# Reading a nanobody's interface with FliT

A negatively charged aspartate sits among aromatic and aliphatic side chains on a helical surface of the flagellar protein FliT. That surface is the target here, and the binder is a 115-residue nanobody. Every structure and every effect on binding described below comes from computational prediction, not from measurement.

Target sequence: MNNEMERYKELSKSMLDALEKEDYDEFDSLLYKRQEIIDSFTENNDSDYFEVLYDKYDIKSIDMKMKRLLRKYIENTKTEIKEYKLKMQSNESYISVKKENINIFSKRV

Starting nanobody: QLQLVESGGGLVQAGGSMRLSCAASRNDANSTFGWHRQAPGKQRELVAKIFQGSISYADSVKGRFTISRDNTKNTVYLQMNSLKVEDTAVYYCAAIDYEEVRRYWGQGTQVTVSS

Computed backbone of the complex, before any changes:
């Protein structure tokens, strides 16, 4: 229980670091592992206890920083998609070159 | 709570095609949706993901698989063509909710590709 929430906190710090470095593949990998901890509490019918430990370990400040960065990156991605679509609409002869990765959470190819 | 329900799996011969569906319990424009798979004895791996029309694929499935989303039905699809025995796995629908920084999984659907 305490070891799991210490790991949850360490994963949250690593996720924030990955976002600050714009390493979105690492962020996704860490979120996978962090979510397994929440799912373990849910499987054991301990979701209320998870929330108590979440508060006790002061994880909210880390999550708030991540949410702020994610909102910024999501808004930037929406802007890039709109600009890409406008450019494609103005092209009389479309060469179908799919932009495989303009999402901040995908590898660019 | 976002709930994800997969359908469409089963048995298919190599070279064949199959389409998976994932029904989501709500419309969520600020979520990434995707498909992951887990072969026996292996770790779960990303196959494809979609966020507001931005799409990414694993190298192993590029050109064979297509992810799409129907926002009117809150449904995400994975069209799988030119299937190989190596594609045999349990396929999971997944979502990342960026407002809550949470990941959600469906219960999975088995895809078996026979030679």
């Amino acid at each position: 229980m305490n070891n799991e929430m210490e790991r949850y906190k360490e994963l949250s710090k690593s996720m924030l670091d990955a976002l600050e470095k714009e390493d979105y593949d690492e962020f996704d990998s860490l979120l996978y592992k962090r979510q397994e901890i929440i799912d373990s509490f849910t499987e054991n019918n301990d979701s209320d206890y998870f929330e108590v430990l979440y508060d006790k370990y002061d994880i909210k400040s880390i999550d708030m920083k991540m949410k702020r960065l994610l909102r910024k990156y999501i808004e930037n991605t929406k802007t890039e998609i709109k600009e890409y679509k406008l450019k494609m609409q103005s092209n009389e002869s479309y060469i179908s070159v799919k932009k495989e990765n303009i999402n901040i959470f995908s590898k660019r190819v | 709570q976002l709930q994800l329900v997969e359908s469409g799996g089963g048995l298919v011969q190599a070279g064949g095609s199959m389409r998976l569906s994932c029904a989501a319990s709500r419309n969520d424009a600020n979520s990434t949706f995707g498909w992951h798979r887990q072969a026996p004895g292996k770790q779960r791996e990303l196959v494809a993901k979609i966020f507001q029309g931005s799409i990414s694929y694993a190298d192993s499935v590029k050109g064979r698989f297509t992810i799409s989303r129907d926002n009117t039905k809150n449904t995400v699809y994975l069209q799988m063509n030119s299937l190989k025995v190596e594609d045999t796995a349990v396929y999971y629908c997944a979502a990342i909710d960026y407002e809550e920084v949470r990941r959600y999984w469906g219960q999975g659907t088995q895809v078996t590709v026979s030679s």

Residues are numbered sequentially along each chain, without an antibody numbering scheme. Each candidate is made by editing the working design, meaning the best nanobody so far, and is compared with it. CDR1, CDR2 and CDR3 are the nanobody's binding loops.

## CDR2 and CDR3 against the target helices

Problem: The binder's Q52, in CDR2, rests against target K78. Suppose Q52K were present. Would the nanobody become a poorer binder?

Solution: No, it is predicted to be a better one. The pose shifts, and K52 hydrogen-bonds to the backbone of target I74 while touching target T77 and I81. Elsewhere, binder K49 gains a salt bridge to target D25, although binder N30 and V101 lose hydrogen bonds. Lysine's reach to the backbone may favor this new seating. Q52K enters the working design.

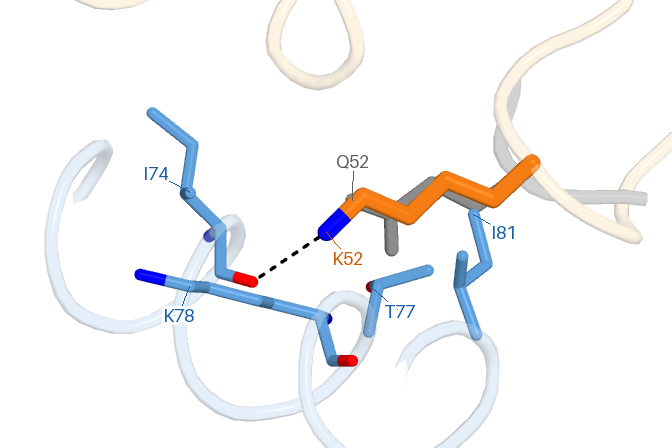
Q52K near target I74, T77, K78 and I81, with the old binder laid onto the new pose, the old side chain gray, the new one orange and target residues blue. Here and below, any dashes link polar atoms that lie close in one sampled model; the description keeps to bonds found in a majority of the models.

Problem: In CDR3, the binder's V101 lies against target L31 and K67. Is V101A affinity-enhancing, affinity-reducing or affinity-neutral?

Solution: Strongly affinity-reducing, by prediction. The candidate has no reliable pose on the target. Alanine lacks valine's branching methyl groups and is probably too short to fill this space.

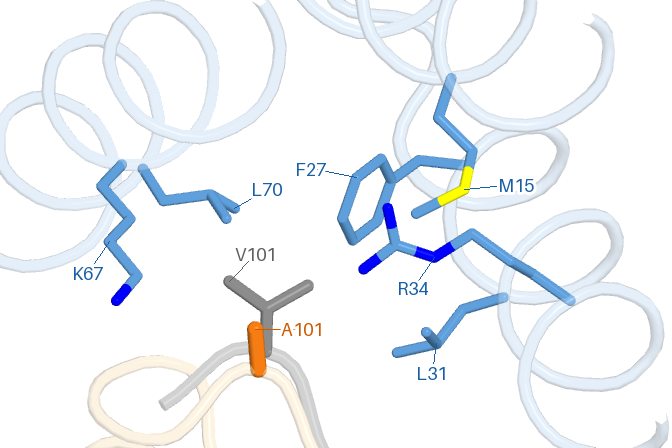
V101A laid onto the earlier design's pose, near target L31, R34, K67 and L70.

Problem: The binder's I96 contacts target D28, L31 and Y32, while its CDR3 neighbor E99 only grazes target K67 and I74. Could I96W with E99Y boost affinity?

Solution: No, predicted binding drops sharply, and no dependable complex emerges. Tryptophan may be too bulky for the space isoleucine occupies, but the effects of the two edits cannot be separated.

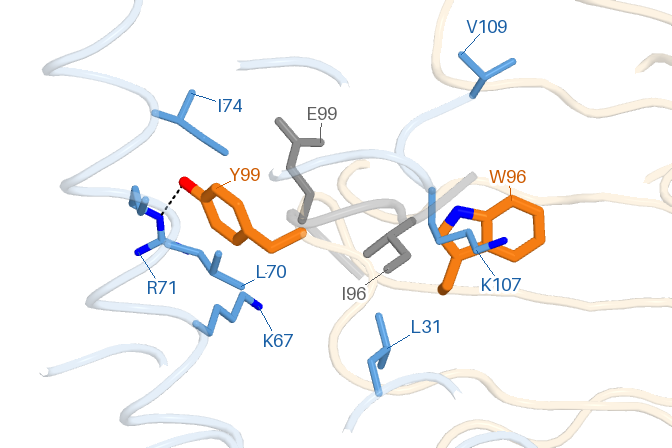
I96W and E99Y with target L31, K67, L70, R71 and I74.

Problem: The binder's Y98, in CDR3, nestles among target F27, D28, L70, Y73 and I74, and hydrogen-bonds to that aspartate. Does Y98R impair binding?

Solution: Yes, modelled binding is severely impaired. R98 forms a salt bridge with target D28 but retains packing only against target L70. The pose moves, and binder K49 loses its own bridge to the aspartate. A new charge pair seems a poor exchange for a ring surrounded by hydrophobic neighbors.

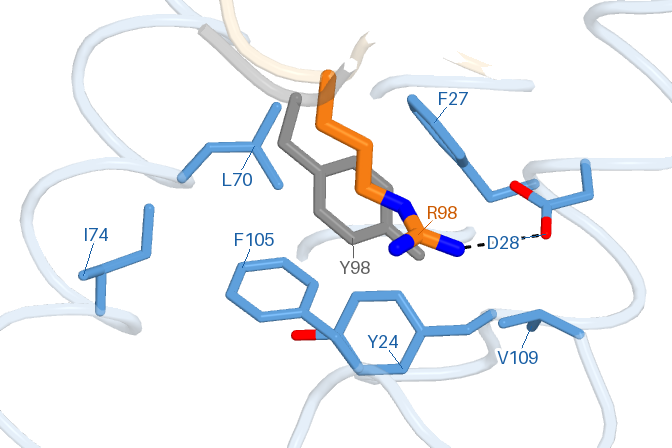
Y98R with target F27, D28, L70 and I74.

Problem: The binder's K52 bonds to the backbone of target I74 and touches target T77 and I81; binder I96 meets target D28, L31 and Y32. Is a candidate with K52H and I96Q a stronger binder than the working design?

Solution: No, it is predicted to be weaker. In a shifted pose, H52 touches target K78 and I81 without the backbone bond. Q96 hydrogen-bonds to target D28 and keeps target L31, but it parts from target Y32, as do binder H36 and A94. Either edit could be responsible.

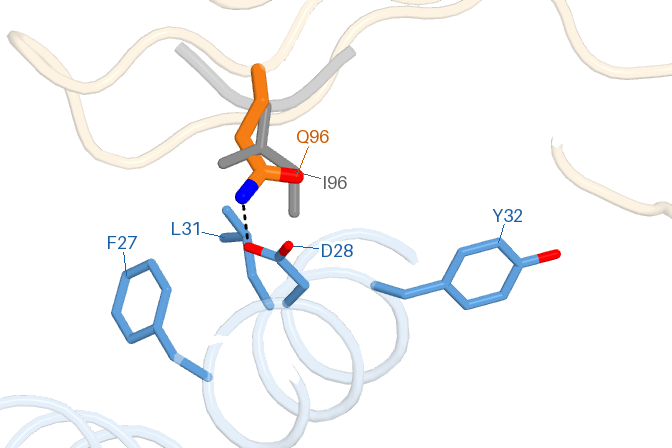
I96Q with target F27, D28, L31 and Y32.

## Around the target's D25 and D28

Problem: The binder's K49, in CDR2, forms salt bridges with target D25 and D28. Would K49N strengthen the nanobody's grip?

Solution: No, the computed grip is far weaker, and the nanobody cannot be placed with confidence. Asparagine is short and neutral, so it presumably cannot replace a long, positive side chain between two carboxylates.

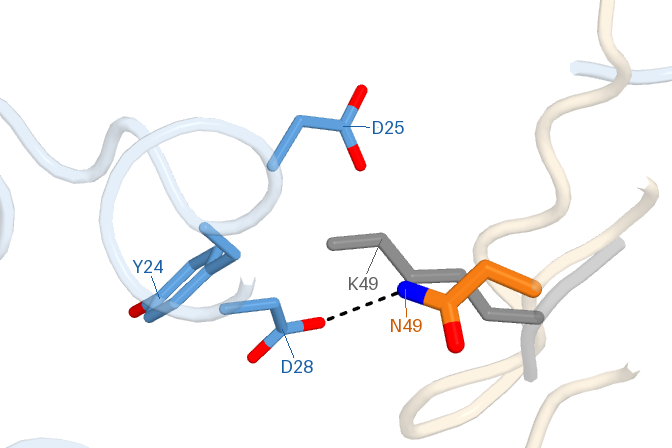
K49N with target Y24, D25 and D28.

Problem: The binder's T32, in CDR1, makes only glancing contact with target D28. With T32I present, would the nanobody be a poorer binder?

Solution: Yes, a much poorer one in the prediction, with no settled pose. So faint a contact does not explain the loss. One possibility is that a larger, nonpolar side chain fits badly beside the charged aspartate.

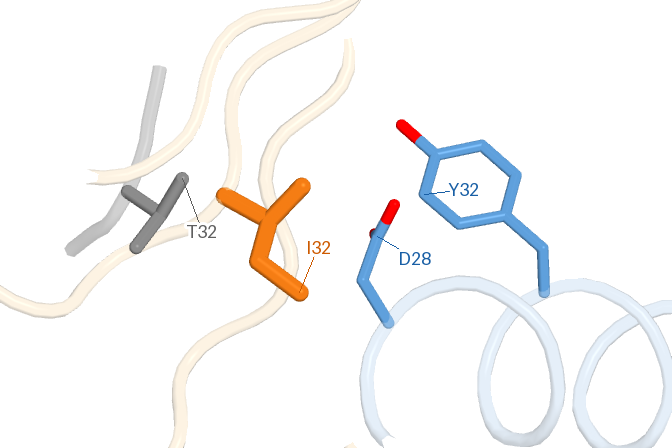
T32I with target D28 and Y32.

Problem: The binder's Y98 sits in its hydrophobic patch and bonds to target D28, while binder R102 just brushes target L31 and Q35. Does Y98D with R102K count as affinity-enhancing, affinity-reducing or affinity-neutral?

Solution: Affinity-reducing, by a wide predicted margin. No trustworthy pose results. Y98D removes the ring and would bring a negative charge near target D28, a plausible cause, although R102K may contribute.

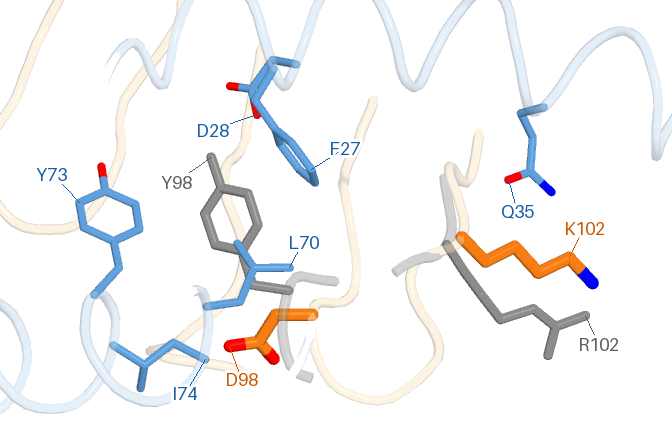
Y98D and R102K laid onto the earlier design's pose, near target F27, D28, Q35, L70 and Y73.

## The surface around the target's Y73 and I74

Problem: In CDR2, the binder's F51 leans on target Y73 and T77, while its G53 has no consistent partner. Could F51Y with G53T raise affinity?

Solution: No, the pair is expected to reduce binding greatly, and the complex becomes uncertain. An added hydroxyl could disturb the ring's packing, or replacing glycine could strain the loop; this candidate cannot distinguish the two.

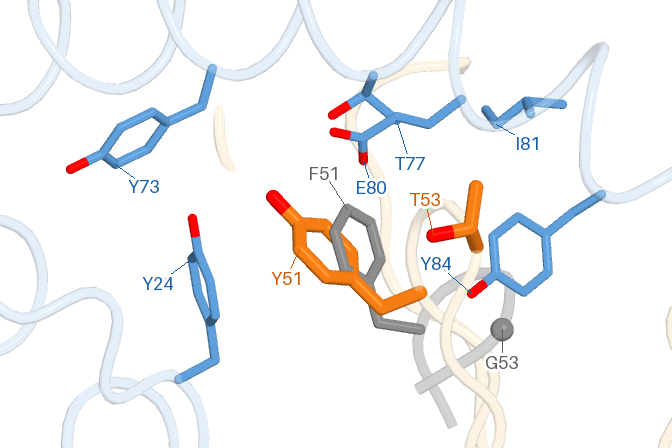
F51Y and G53T with target Y73, T77, E80 and I81.

Problem: F51W enlarges the binder ring that meets target Y73 and T77. Does this edit impair binding?

Solution: Yes, predicted binding is impaired. W51 lies against target Y73 and even hydrogen-bonds to it, but no longer touches target T77. The bond apparently does not make up for phenylalanine's fit against both residues.

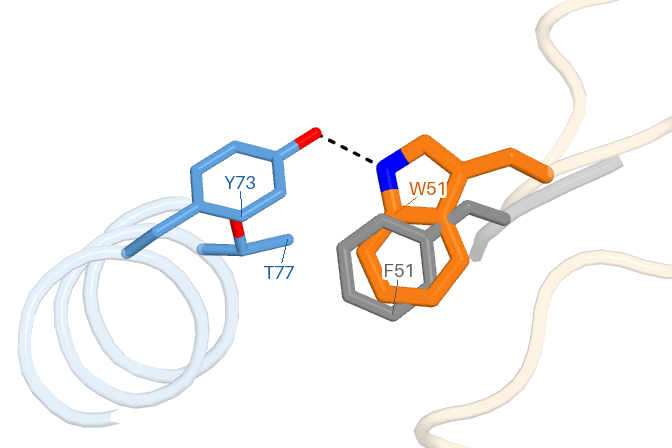
F51W with target Y73 and T77.

Problem: F51Y alone adds just a hydroxyl to the binder's ring beside target Y73 and T77. Is this candidate stronger than the working design?

Solution: No, it is computed to be far weaker. The pose changes: Y51 moves to target F105, binder S56 meets target V109, and binder Y98 loses target Y73 and I74. The original site seems to accommodate the hydroxyl poorly, and F51Y does not need G53T to do harm.

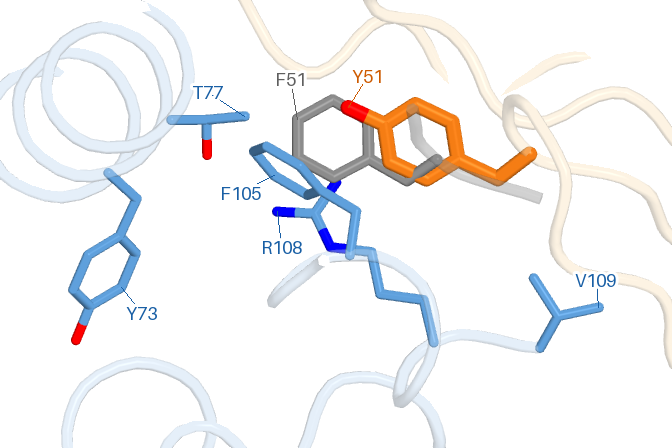
F51Y with target Y73, T77, F105 and V109.

Problem: The binder's Y98 lays its ring against target F27, L70, Y73 and I74 and bonds to target D28; binder R102 skims target L31 and Q35. Would Y98F with R102K tighten the grip?

Solution: No, the modelled grip weakens greatly, leaving no convincing pose. Phenylalanine keeps the ring but lacks the hydroxyl, which suggests that the bond to target D28 matters. Because R102K is also present, that remains unproven.

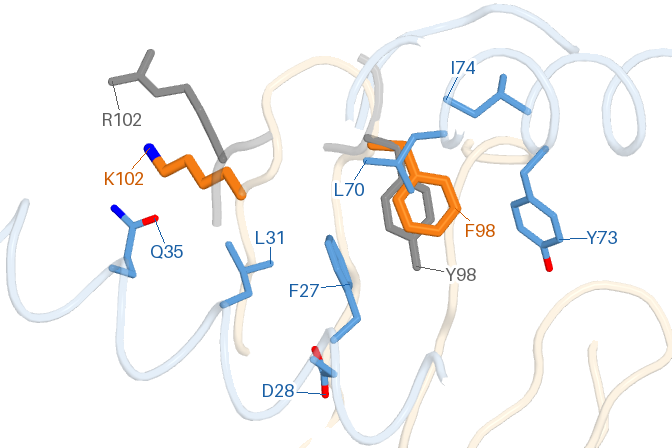
Y98F and R102K with target F27, D28, L31, Q35 and Y73.

Problem: In CDR1, the binder's N30 touches target I74, and its T32 scarcely reaches target D28. Suppose N30E and T32V were both present. Would binding be poorer?

Solution: Yes, far poorer by prediction, with no well-defined complex. Valine, like isoleucine earlier, removes threonine's hydroxyl, while glutamate puts a charge near a hydrophobic residue. Either might account for the result.

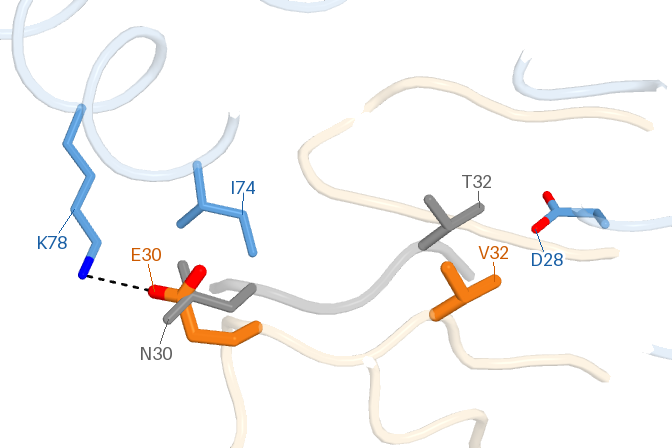
N30E and T32V with target D28, I74 and K78.

## The loops and the target helix from F27 to I38

Problem: The binder has its own D28, in CDR1, with no lasting target contact. Its I96 sits against target D28, L31 and Y32. Are the binder edits D28I and I96L together affinity-enhancing, affinity-reducing or affinity-neutral?

Solution: They are predicted to be affinity-enhancing. Binder I28 still has no steady partner, and L96 keeps the same neighbors. Binder G53 gains a backbone-to-backbone hydrogen bond with target K78, and binder R102 reaches target I38, close to target R34. Leucine's different branching may seat the loops better, but D28I could act indirectly. Both edits join the working design.

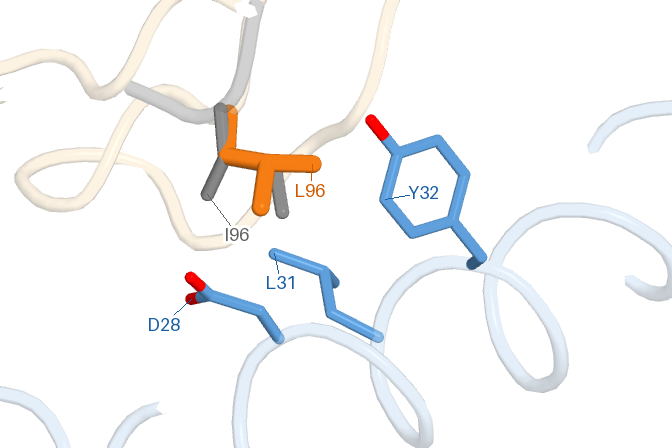
I96L with target D28, L31 and Y32.

Problem: The binder's G53 now bonds to the backbone of target K78. Its V101 touches target K67 and makes a backbone hydrogen bond to target R34. Could G53T with V101A boost affinity?

Solution: No, computed binding falls steeply, and no pose is dependable. V101A was damaging alone in an earlier working design and may suffice here, so the cost of G53T remains unknown.

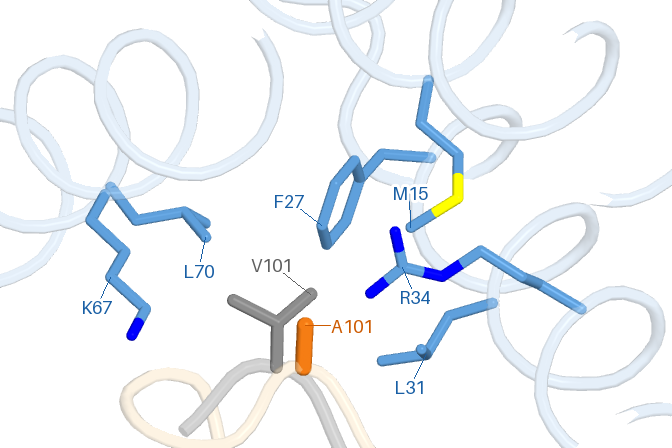
V101A laid onto the earlier design's pose, beside target F27, L31, R34 and K67.

Problem: The binder's Y98 still contacts target F27, L70, Y73 and I74 and hydrogen-bonds to target D28. Does Y98L impair binding?

Solution: Yes, predicted binding suffers badly, and the nanobody finds no clear placement. Hydrophobic character alone appears insufficient. Every substitution tried here is consistent with a need for both the ring and its hydroxyl.

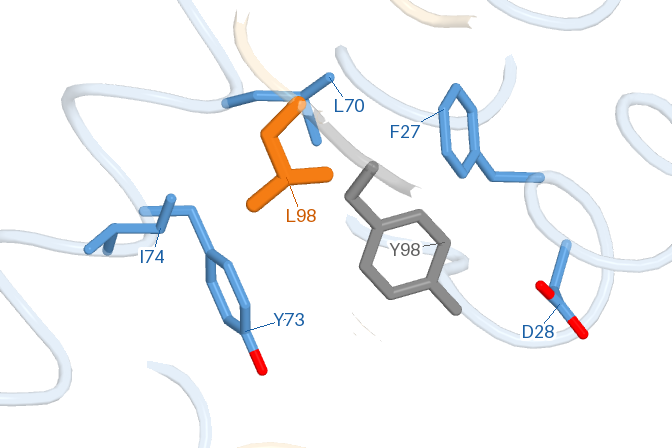
Y98L with target F27, D28, L70, Y73 and I74.

Problem: The binder's R102 rests on target I38, with its positive charge near that of target R34. Is the R102T candidate a stronger binder than the working design?

Solution: No, it is expected to be much weaker, and its pose is unresolved. Threonine removes the like-charge pairing but may be too short to reach target I38. The contacts only partly explain so large a loss.

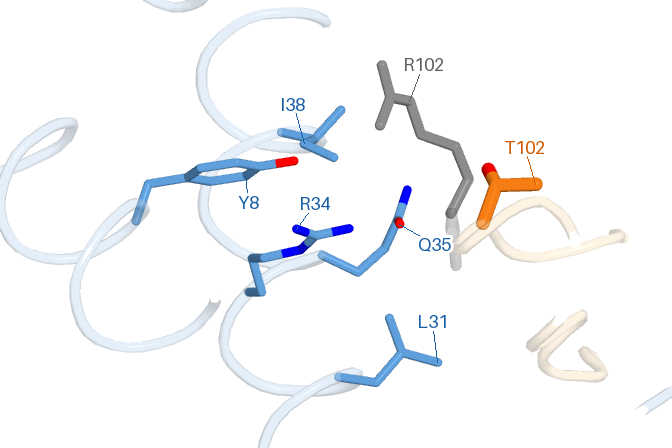
R102T with target L31, R34, Q35 and I38.

Problem: The binder's R103 lies along target Y32 and Q35, forms a salt bridge with target D39, and bonds through its backbone to target Q35. Would R103G strengthen the grip?

Solution: Yes, the predicted grip is stronger. G103 keeps the backbone bond while giving up the side-chain contacts, and binder V101 gains contact with target L31. Glycine may let CDR3 settle more comfortably, though the contacts alone do not establish why. R103G is carried into the working design.

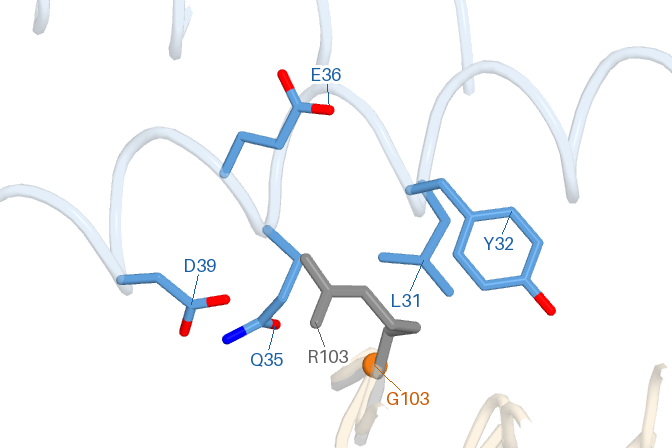
R103G with target L31, Y32, Q35 and D39.

## What FliT wants from a binder

The best design of the series carries the binder edits D28I, Q52K, I96L and R103G. It has a confidently modelled interface and is predicted to bind far better than the starting nanobody.

Final sequence: QLQLVESGGGLVQAGGSMRLSCAASRNIANSTFGWHRQAPGKQRELVAKIFKGSISYADSVKGRFTISRDNTKNTVYLQMNSLKVEDTAVYYCAALDYEEVRGYWGQGTQVTVSS

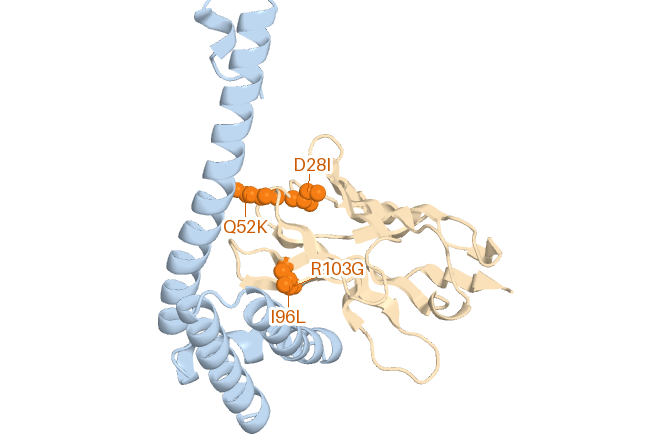
The whole final complex, with the target pale blue, the binder pale orange and the side chains that differ from the start as orange spheres.

The predictions favor a binder that satisfies target D28 while covering the hydrophobic surface around it. That means lysine at binder position 49, bridging target D25 and D28, and tyrosine at 98, bonding to target D28 with its ring against target F27, L70 and Y73. Along target Y73, I74 and T77, they favor phenylalanine at binder position 51 and, at 52, a lysine that reaches the target backbone.

In the binder's CDR3, the preferred residues are a medium-sized aliphatic one at 96, valine at 101, arginine at 102 and glycine at 103, where the backbone supplies the bond to target Q35. Leucine at 96 is supported only together with isoleucine at binder position 28. The binder's framework residues H36 and W105 also cover target Y32, though no candidate tests them.

The predictions argue against replacing the binder's K49 or Y98, enlarging F51 or giving it a hydroxyl, shortening V101 or R102, and making T32 nonpolar. On this surface, they favor preserving close packing over adding a hydrogen bond or salt bridge at its expense.